Designing an antibody Fv against a helix-turn-helix domain-containing protein

The target is a helix-turn-helix domain-containing protein: MVANMTPTETPAPPTEGTVTEASNAFDIPKRSLHRAIERGMIPARKIGPLFVVDMEAARLYGEVFKARRALDAYTGRAGGDE

The starting Fv, with heavy (HC) and light (LC) chains each numbered sequentially: VH: QVQLVQSGAEVKKPGASVKVSCKASGYTFTNHYMNWVRQAPGQGLEWMGWIGPRFDTTNYAQKVQGRVTMTADTSTSTAYMDLRSLRSDDTAVYYCARDGDPDFDPDMDVWGQGTTVTVSS VL: DIVMTQTPLSLSVTPGQPASISCKSSQSFVDSYGDTYLYWYLQKPGQPPQLLIYKVSNRFSGVPDRFSGSGSGTDFTLKISRVEAEDVGIYYCMQEDDLLYTFGQGTKVEIK

Structure prediction before any mutation:
């Protein structure tokens, strides 16, 4: 049986994802995501050993994480390099 | 004001179990991991593990894996460390220490007063 | 597991003189963003440990500026520019990597 390829539809971005998927999608360390989930900053639910997270919340958290790191780097507050 | 208040001293025999409590106040208990760290007499600090109270997530040091259970009661803002099959080298002061936000606040920034556990025959 | 090795293990200092404590890790624990989660704690006699320095060089709130941290890679240093009587105790470095923690064996600082 030959599979029929239907072209052209890009699936909507998923509204939920794993920590690994959020980490890769938004360039956030997994440890930061796990800590953010525990703090209640990223809505999540646990499925067995895995967290499933709100991907828009994770994206927004990623913007905060990067902005804070960029500010610290610009002002010279980076840990270890001073 | 953030405080961690631990249960009183315990004297146990080898093979018994001990459960140490750590009651938190002055912050949102479910927002922070809670570590357990012990110190044998005249020795250094040894990390035992942590619990995340929101999801009951735990991570244990290899040395105590299989003998320790860490739990949290969010209704009383209290963390517990249960150590089983006690040996004389488990004699130590046991501390709880909360983690901050590692992106913005430091880890183990607040410590309990310590609980002395003596294991002797 | 990462091993944290402190030197010296004991240090006797004339009041007002500087002190320096080394902490070396068995491997690097710099994260993918260039952060190093290296901490220094002081345990004064009869007290629980207290945080001095986090992320290598950041002083915790209320810590006097005579304490400074530095280092990179596997080599880290705590300096006390002028040791005071209240600085007596045991100093520990600690690292975090992938939500696992390891302490150094401690450095006892005392006044001679």
């Amino acid at each position: 049986m030959v599979a029929n390829m239907t072209p052209t539809e890009t699936p909507a971005p998923p509204t939920e994802g794993t920590v690994t998927e959020a980490s890769n999608a938004f360039d956030i360390p997994k440890r930061s995501l796990h800590r953010a989930i525990e703090r209640g900053m990223i809505p999540a639910r646990k499925i067995g050993p895995l967290f499933v997270v709100d991907m828009e919340a994770a994206r927004l958290y990623g913007e905060v994480f990067k902005a804070r790191r960029a500010l610290d780097a610009y002002t010279g507050r980076a840990g270890g390099d001073e | 004001q953030v405080q961690l208040v631990q249960s009183g001293a315990e004297v146990k025999k080898p093979g018994a179990s001990v459960k140490v409590s750590c009651k938190a106040s002055g912050y949102t208990f479910t927002n922070h991991y809670m570590n357990w760290v012990r110190q044998a007499p005249g020795q250094g600090l040894e990390w035992m593990g942590w619990i995340g109270p929101r999801f009951d997530t735990t991570n244990y040091a290899q040395k105590v894996q299989g003998r320790v259970t860490m739990t949290a009661d969010t209704s009383t803002s209290t963390a517990y460390m249960d150590l089983r099959s006690l040996r004389s080298d488990d004699t130590a002061v046991y501390y709880c220490a909360r983690d901050g936000d590692p992106d913005f606040d430091p880890d183990m920034d607040v410590w309990g007063q310590g609980t002395t556990v003596t294991v002797s025959s | 597991d990462i091993v944290m090795t402190q030197t010296p293990l004991s240090l006797s200092v004339t009041p007002g003189q500087p002190a320096s404590i080394s902490c070396k890790s068995s491997q690097s624990f710099v994260d993918s963003y260039g952060d190093t989660y290296l901490y220094w704690y002081l345990q004064k006699p009869g007290q629980p440990p207290q945080l001095l320095i986090y992320k290598v060089s950041n002083r915790f709130s209320g810590v006097p500026d005579r304490f400074s941290g530095s280092g990179s890679g596997t080599d880290f240093t705590l300096k006390i520019s002028r040791v005071e009587a209240e600085d007596v105790g045991i100093y520990y470095c600690m690292q975090e990597d992938d939500l696992l923690y390891t302490f150094g064996q401690g450095t006892k600082v005392e006044i001679k």

All structures and outcomes here come from comparing predicted complexes, not from measurements.

What happens with HC R54Y + LC Y33K + LC K55T, in CDR-H2, L1 and L2? The variant is expected to be a weaker binder. In the baseline, HC R54 hydrogen-bonds to target E38 and R39, LC Y33 lies against target D27, I28, P29, F65 and R69, and LC K55 has no lasting contact. The variant cannot be placed reliably, so its new contacts are unknown.

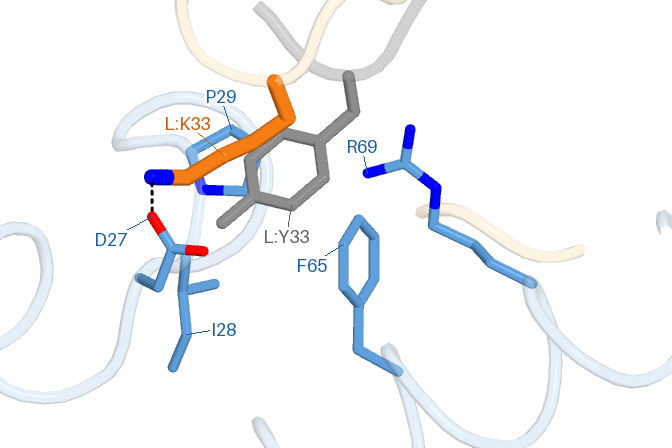
LC Y33K, with the old side chain gray, the new one orange, and target D27, I28, P29, F65 and R69 blue. Throughout, dashed lines are the polar contacts of just the one model drawn; the text follows the consensus of the predictions, so the two can differ.

How about LC Y33E + LC N58Y? The modelled interface deteriorates. LC E33 still touches target P29, F65 and R69, but loses the hydrogen bonds to target D27 and I28 and brings a negative charge near that aspartate. Repulsion may outweigh the new packing of LC Y58, in CDR-L2, against target A78 and G79.

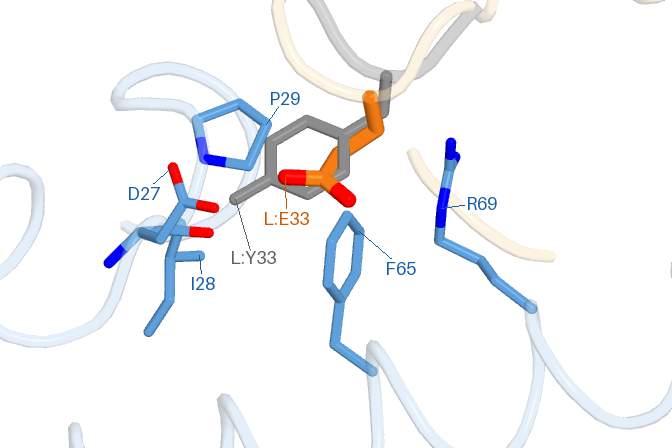
LC Y33E beside target D27, I28, P29, F65 and R69.

What does HC P53E + HC R54K do in CDR-H2? It is disfavored by the calculation, and no dependable pose emerges. HC P53 only grazes target E38, but proline may shape the loop, and lysine keeps arginine's charge without its hydrogen-bonding geometry. Either edit could be responsible.

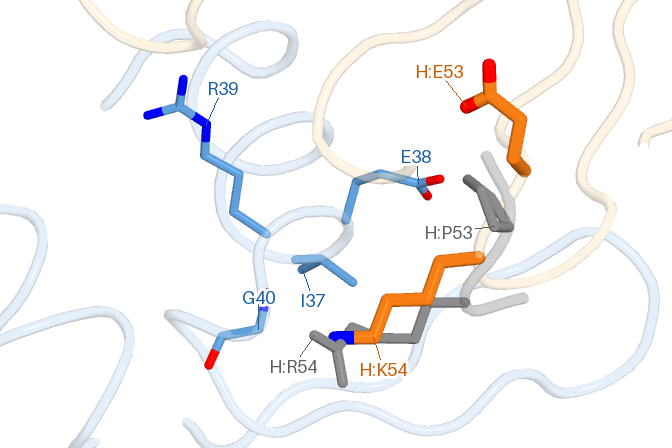
HC P53E + HC R54K beside target I37, E38, R39 and G40.

How does HC D103M + LC Y37W, in CDR-H3 and L1, fare? It is less likely to bind, by the model. HC M103 trades a hydrogen bond to target S32 for hydrophobic contact with target Y61, V64 and F65. LC W37 stays against target R31 but lacks tyrosine's hydrogen bond. The added packing apparently does not repay the polar losses.

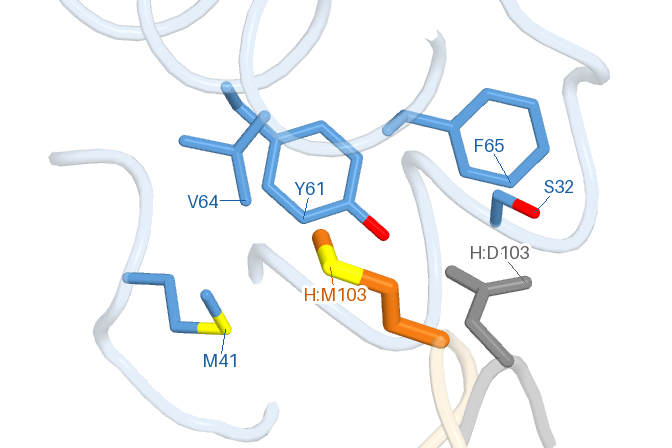
HC D103M among target S32, M41, Y61, V64 and F65.

What follows from HC G100P + HC P102V in CDR-H3? The modelled interface improves, and both edits enter the baseline. HC P100, like the glycine, only brushes target R35, while HC V102 gives up proline's packing against target R31 and R35. Elsewhere, LC E96 replaces HC D107 in a salt bridge with target R35, HC D101 settles against that arginine, and HC F55 reaches target A44. Moving the rigid proline plausibly helps by reshaping the loop.

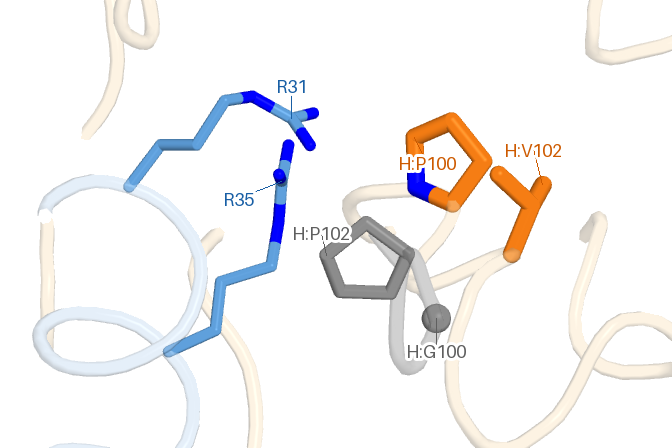
HC G100P + HC P102V with target R31 and R35.

Where does HC T57D + LC D97S, in CDR-H2 and L3, lead? This variant is expected to be a weaker binder. HC D57 forms a salt bridge with target K46, which threonine hardly reached, and LC position 97 stays out of steady contact. However, the bridges from HC D101 to target R39 and LC E96 to target R35 disappear, which may cost more than the new contacts supply.

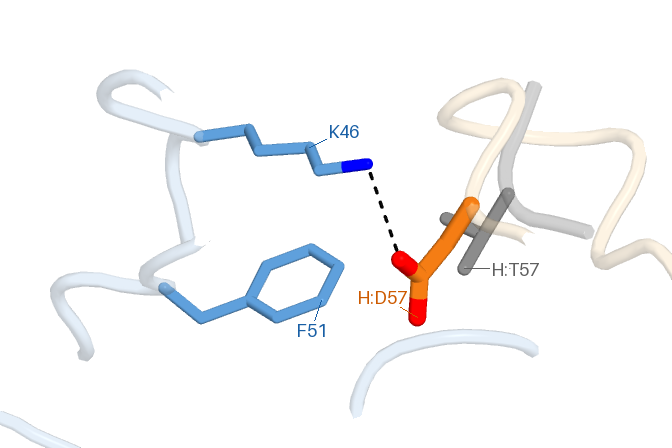
HC T57D beside target K46 and F51.

And HC R54S + LC D31R? The calculation disfavors it. HC S54 still hydrogen-bonds to target E38 but lets go of target R39 and G40, and the pose shifts. In CDR-L1, LC R31 loses the aspartate's faint contact with target P29 and R31. Both serine's shorter reach and the charge reversal could contribute.

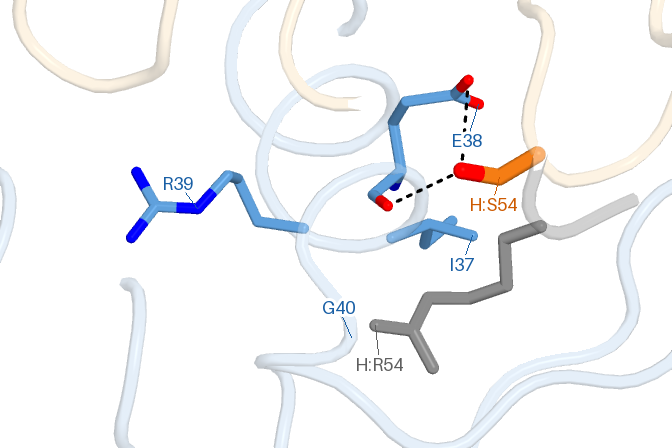
HC R54S with target I37, E38, R39 and G40.

What comes of HC H32K + HC P106Y + HC M108Y, in CDR-H1 and H3? The variant is expected to be a stronger binder and becomes the baseline. Where proline scarcely met target R77, HC Y106 rests against it and hydrogen-bonds to target D72, using both ring and hydroxyl. HC K32 remains marginal, and HC position 108 has no stable contact before or after. HC Y106 is the likeliest contributor, though no variant isolates it.

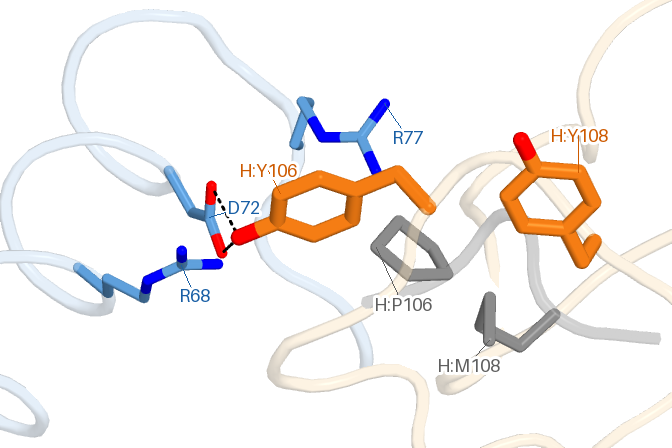
HC P106Y + HC M108Y with target R68, D72 and R77.

How does HC N31K + HC F104W + LC Y33D compare? The modelled interface is about as good, and the baseline stays. HC K31, in CDR-H1, touches target R39 as asparagine did. HC W104, in CDR-H3, keeps phenylalanine's place against target R39, M41, Y61, V64 and R68, adding a hydrogen bond to that tyrosine. LC D33 loses packing but retains its backbone hydrogen bond to target R69. Gains and losses may cancel.

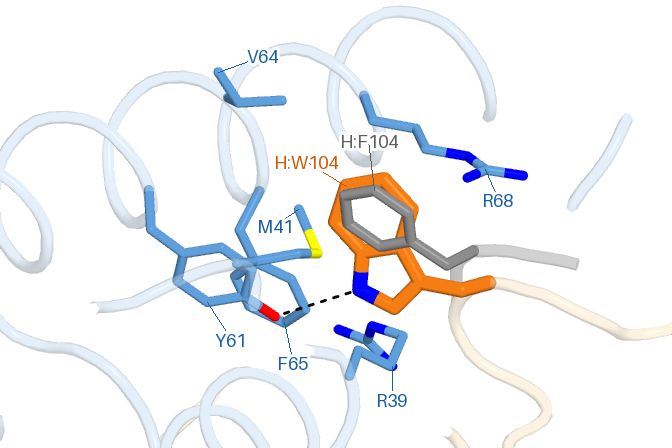
HC F104W among target R39, M41, Y61, V64, F65 and R68.

What is the effect of HC K32R + HC G52E, in CDR-H1 and H2? The modelled interface deteriorates sharply. Both positions previously just skimmed target E38. Now HC R32 presses against target R39 and HC E52 against target E38, so each meets its own charge. Repulsion is a likely cause, perhaps with crowding where glycine left room.

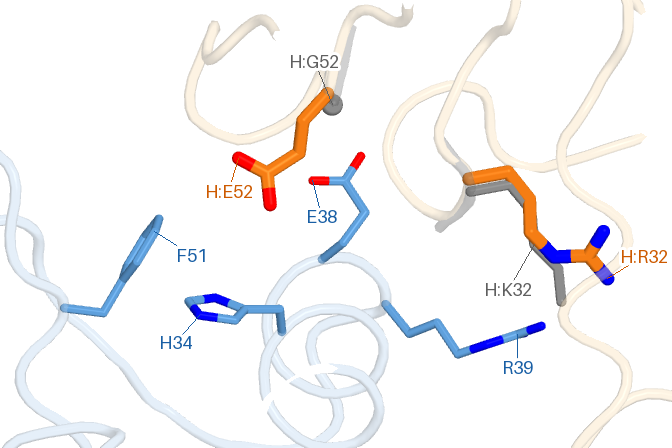
HC K32R + HC G52E near target H34, E38, R39 and F51.

What about HC N31L + HC Y33S + LC Y37A, in CDR-H1 and L1? By the model, it is far less likely to bind. HC L31 maintains contact with target R39. HC S33 hydrogen-bonds to target R31 but abandons tyrosine's hold on target H34, R35 and E38, while LC A37 no longer reaches target R31. The pose shifts, suggesting that the rings help seat the antibody.

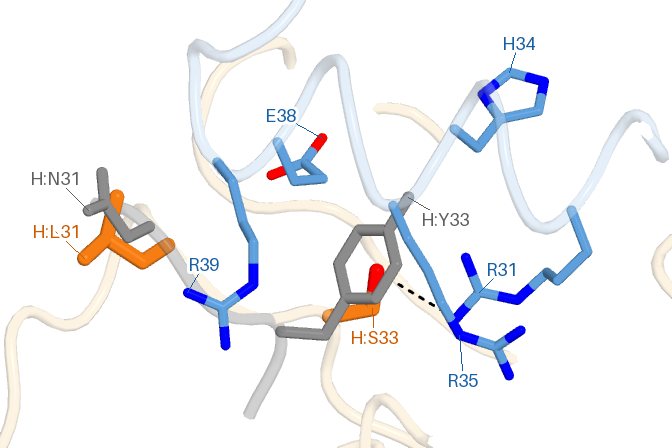
HC N31L + HC Y33S near target R31, H34, R35, E38 and R39.

How does HC G52N + LC G34P + LC E96T, in CDR-H2, L1 and L3, turn out? It is strongly disfavored by the calculation, with no trustworthy pose. Threonine cannot reproduce the salt bridges from LC E96 to target R31 and R35. The replaced glycines, lightly touching target E38 and R69 respectively, may also provide needed space or flexibility.

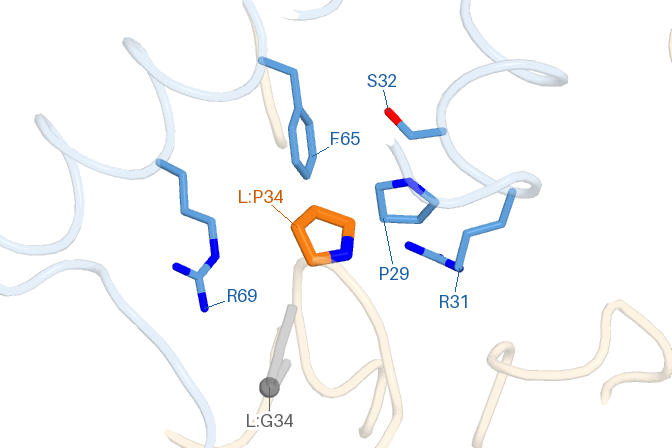
LC G34P laid onto the baseline's pose, with target P29, R31, S32, F65 and R69.

What does HC P53N + HC R54D + HC D103W bring? It is expected to be a much weaker binder. Its placement is uncertain, so only the old contacts offer clues. An acid replaces HC R54 beside acidic target E38, the neighbouring proline goes, and tryptophan removes the salt bridge that HC D103 makes with target R31 in this baseline.

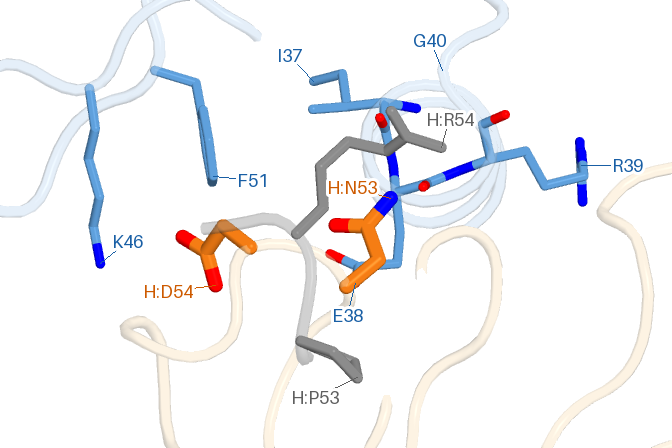
HC P53N + HC R54D laid onto the baseline's pose, near target I37, E38, R39 and G40.

And HC Y33R + HC D99Q + HC D103Q? Binding becomes far less likely, by the model, which finds no convincing arrangement. The glutamines neutralize the CDR-H3 partners of target R35 and R31, while arginine puts positive charge where HC Y33 lay against target R35. Poorer charge matching is a reasonable inference.

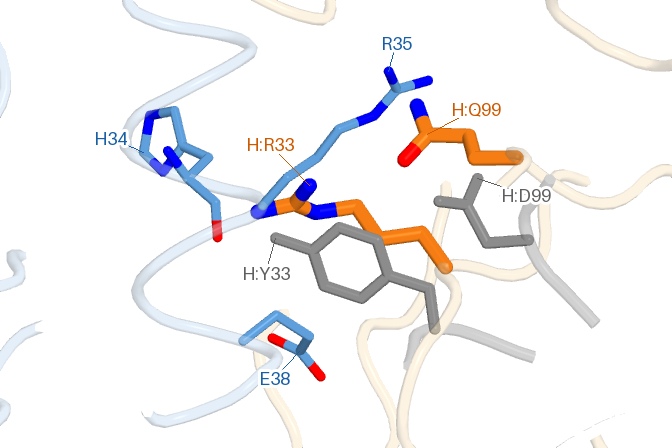
HC Y33R + HC D99Q with target H34, R35 and E38.

What results from HC K32N + HC T57D + LC Y33N? The calculation has no real preference, so the baseline stands. HC N32 stays peripheral, and HC D57 meets target F51 but sits near the like charge of target E38. LC N33 sheds much of tyrosine's packing yet keeps contact with target P29 and the backbone hydrogen bond to target R69. The contacts do not clearly explain why so little changes.

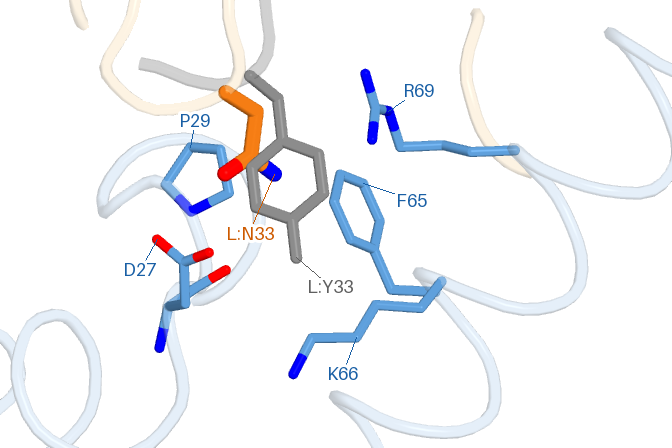
LC Y33N beside target D27, P29, F65, K66 and R69.

The best design carries HC H32K + HC G100P + HC P102V + HC P106Y + HC M108Y and is expected to be a much stronger binder than the start: VH: QVQLVQSGAEVKKPGASVKVSCKASGYTFTNKYMNWVRQAPGQGLEWMGWIGPRFDTTNYAQKVQGRVTMTADTSTSTAYMDLRSLRSDDTAVYYCARDPDVDFDYDYDVWGQGTTVTVSS VL: DIVMTQTPLSLSVTPGQPASISCKSSQSFVDSYGDTYLYWYLQKPGQPPQLLIYKVSNRFSGVPDRFSGSGSGTDFTLKISRVEAEDVGIYYCMQEDDLLYTFGQGTKVEIK

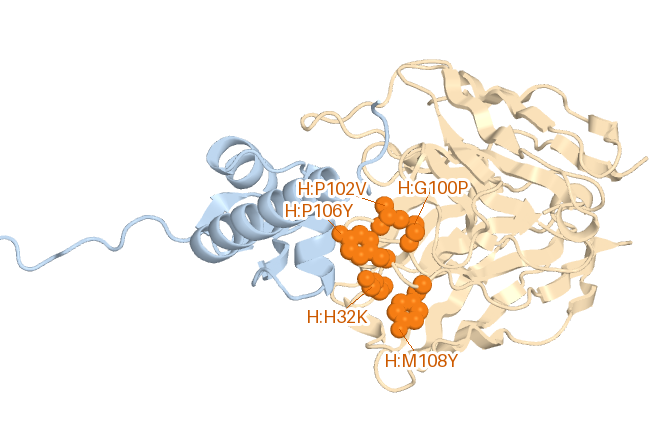
The final complex, with the target pale blue, the binder pale orange and side chains that differ from the start as orange spheres.

The predictions favor a binder that meets this target's arginines with acids: HC D99 at target R35, HC D101 at target R39, HC D103 at target R31, LC E96 at target R31 and R35, and LC D35 at target R69. They favor aromatic rings around those charges, with HC Y33 against target R35 and E38, LC Y37 against target R31, and HC F55 against target I37, A44 and F51. In CDR-H3, HC F104, or perhaps tryptophan, covers target M41, Y61 and V64, and the preferred loop combines HC P100 and V102 with HC Y106 reaching target D72 and R77.

The calculations also favor keeping HC G52 and R54 beside target E38, although every replacement came with other edits. LC position 33 appears more tolerant, accepting aspartate or asparagine in the combinations tried. What the predictions discourage is removing the acids that face target R31 and R35, shrinking the tyrosines beside them, or pressing like charges against target E38 and R39 from HC positions 52 and 32.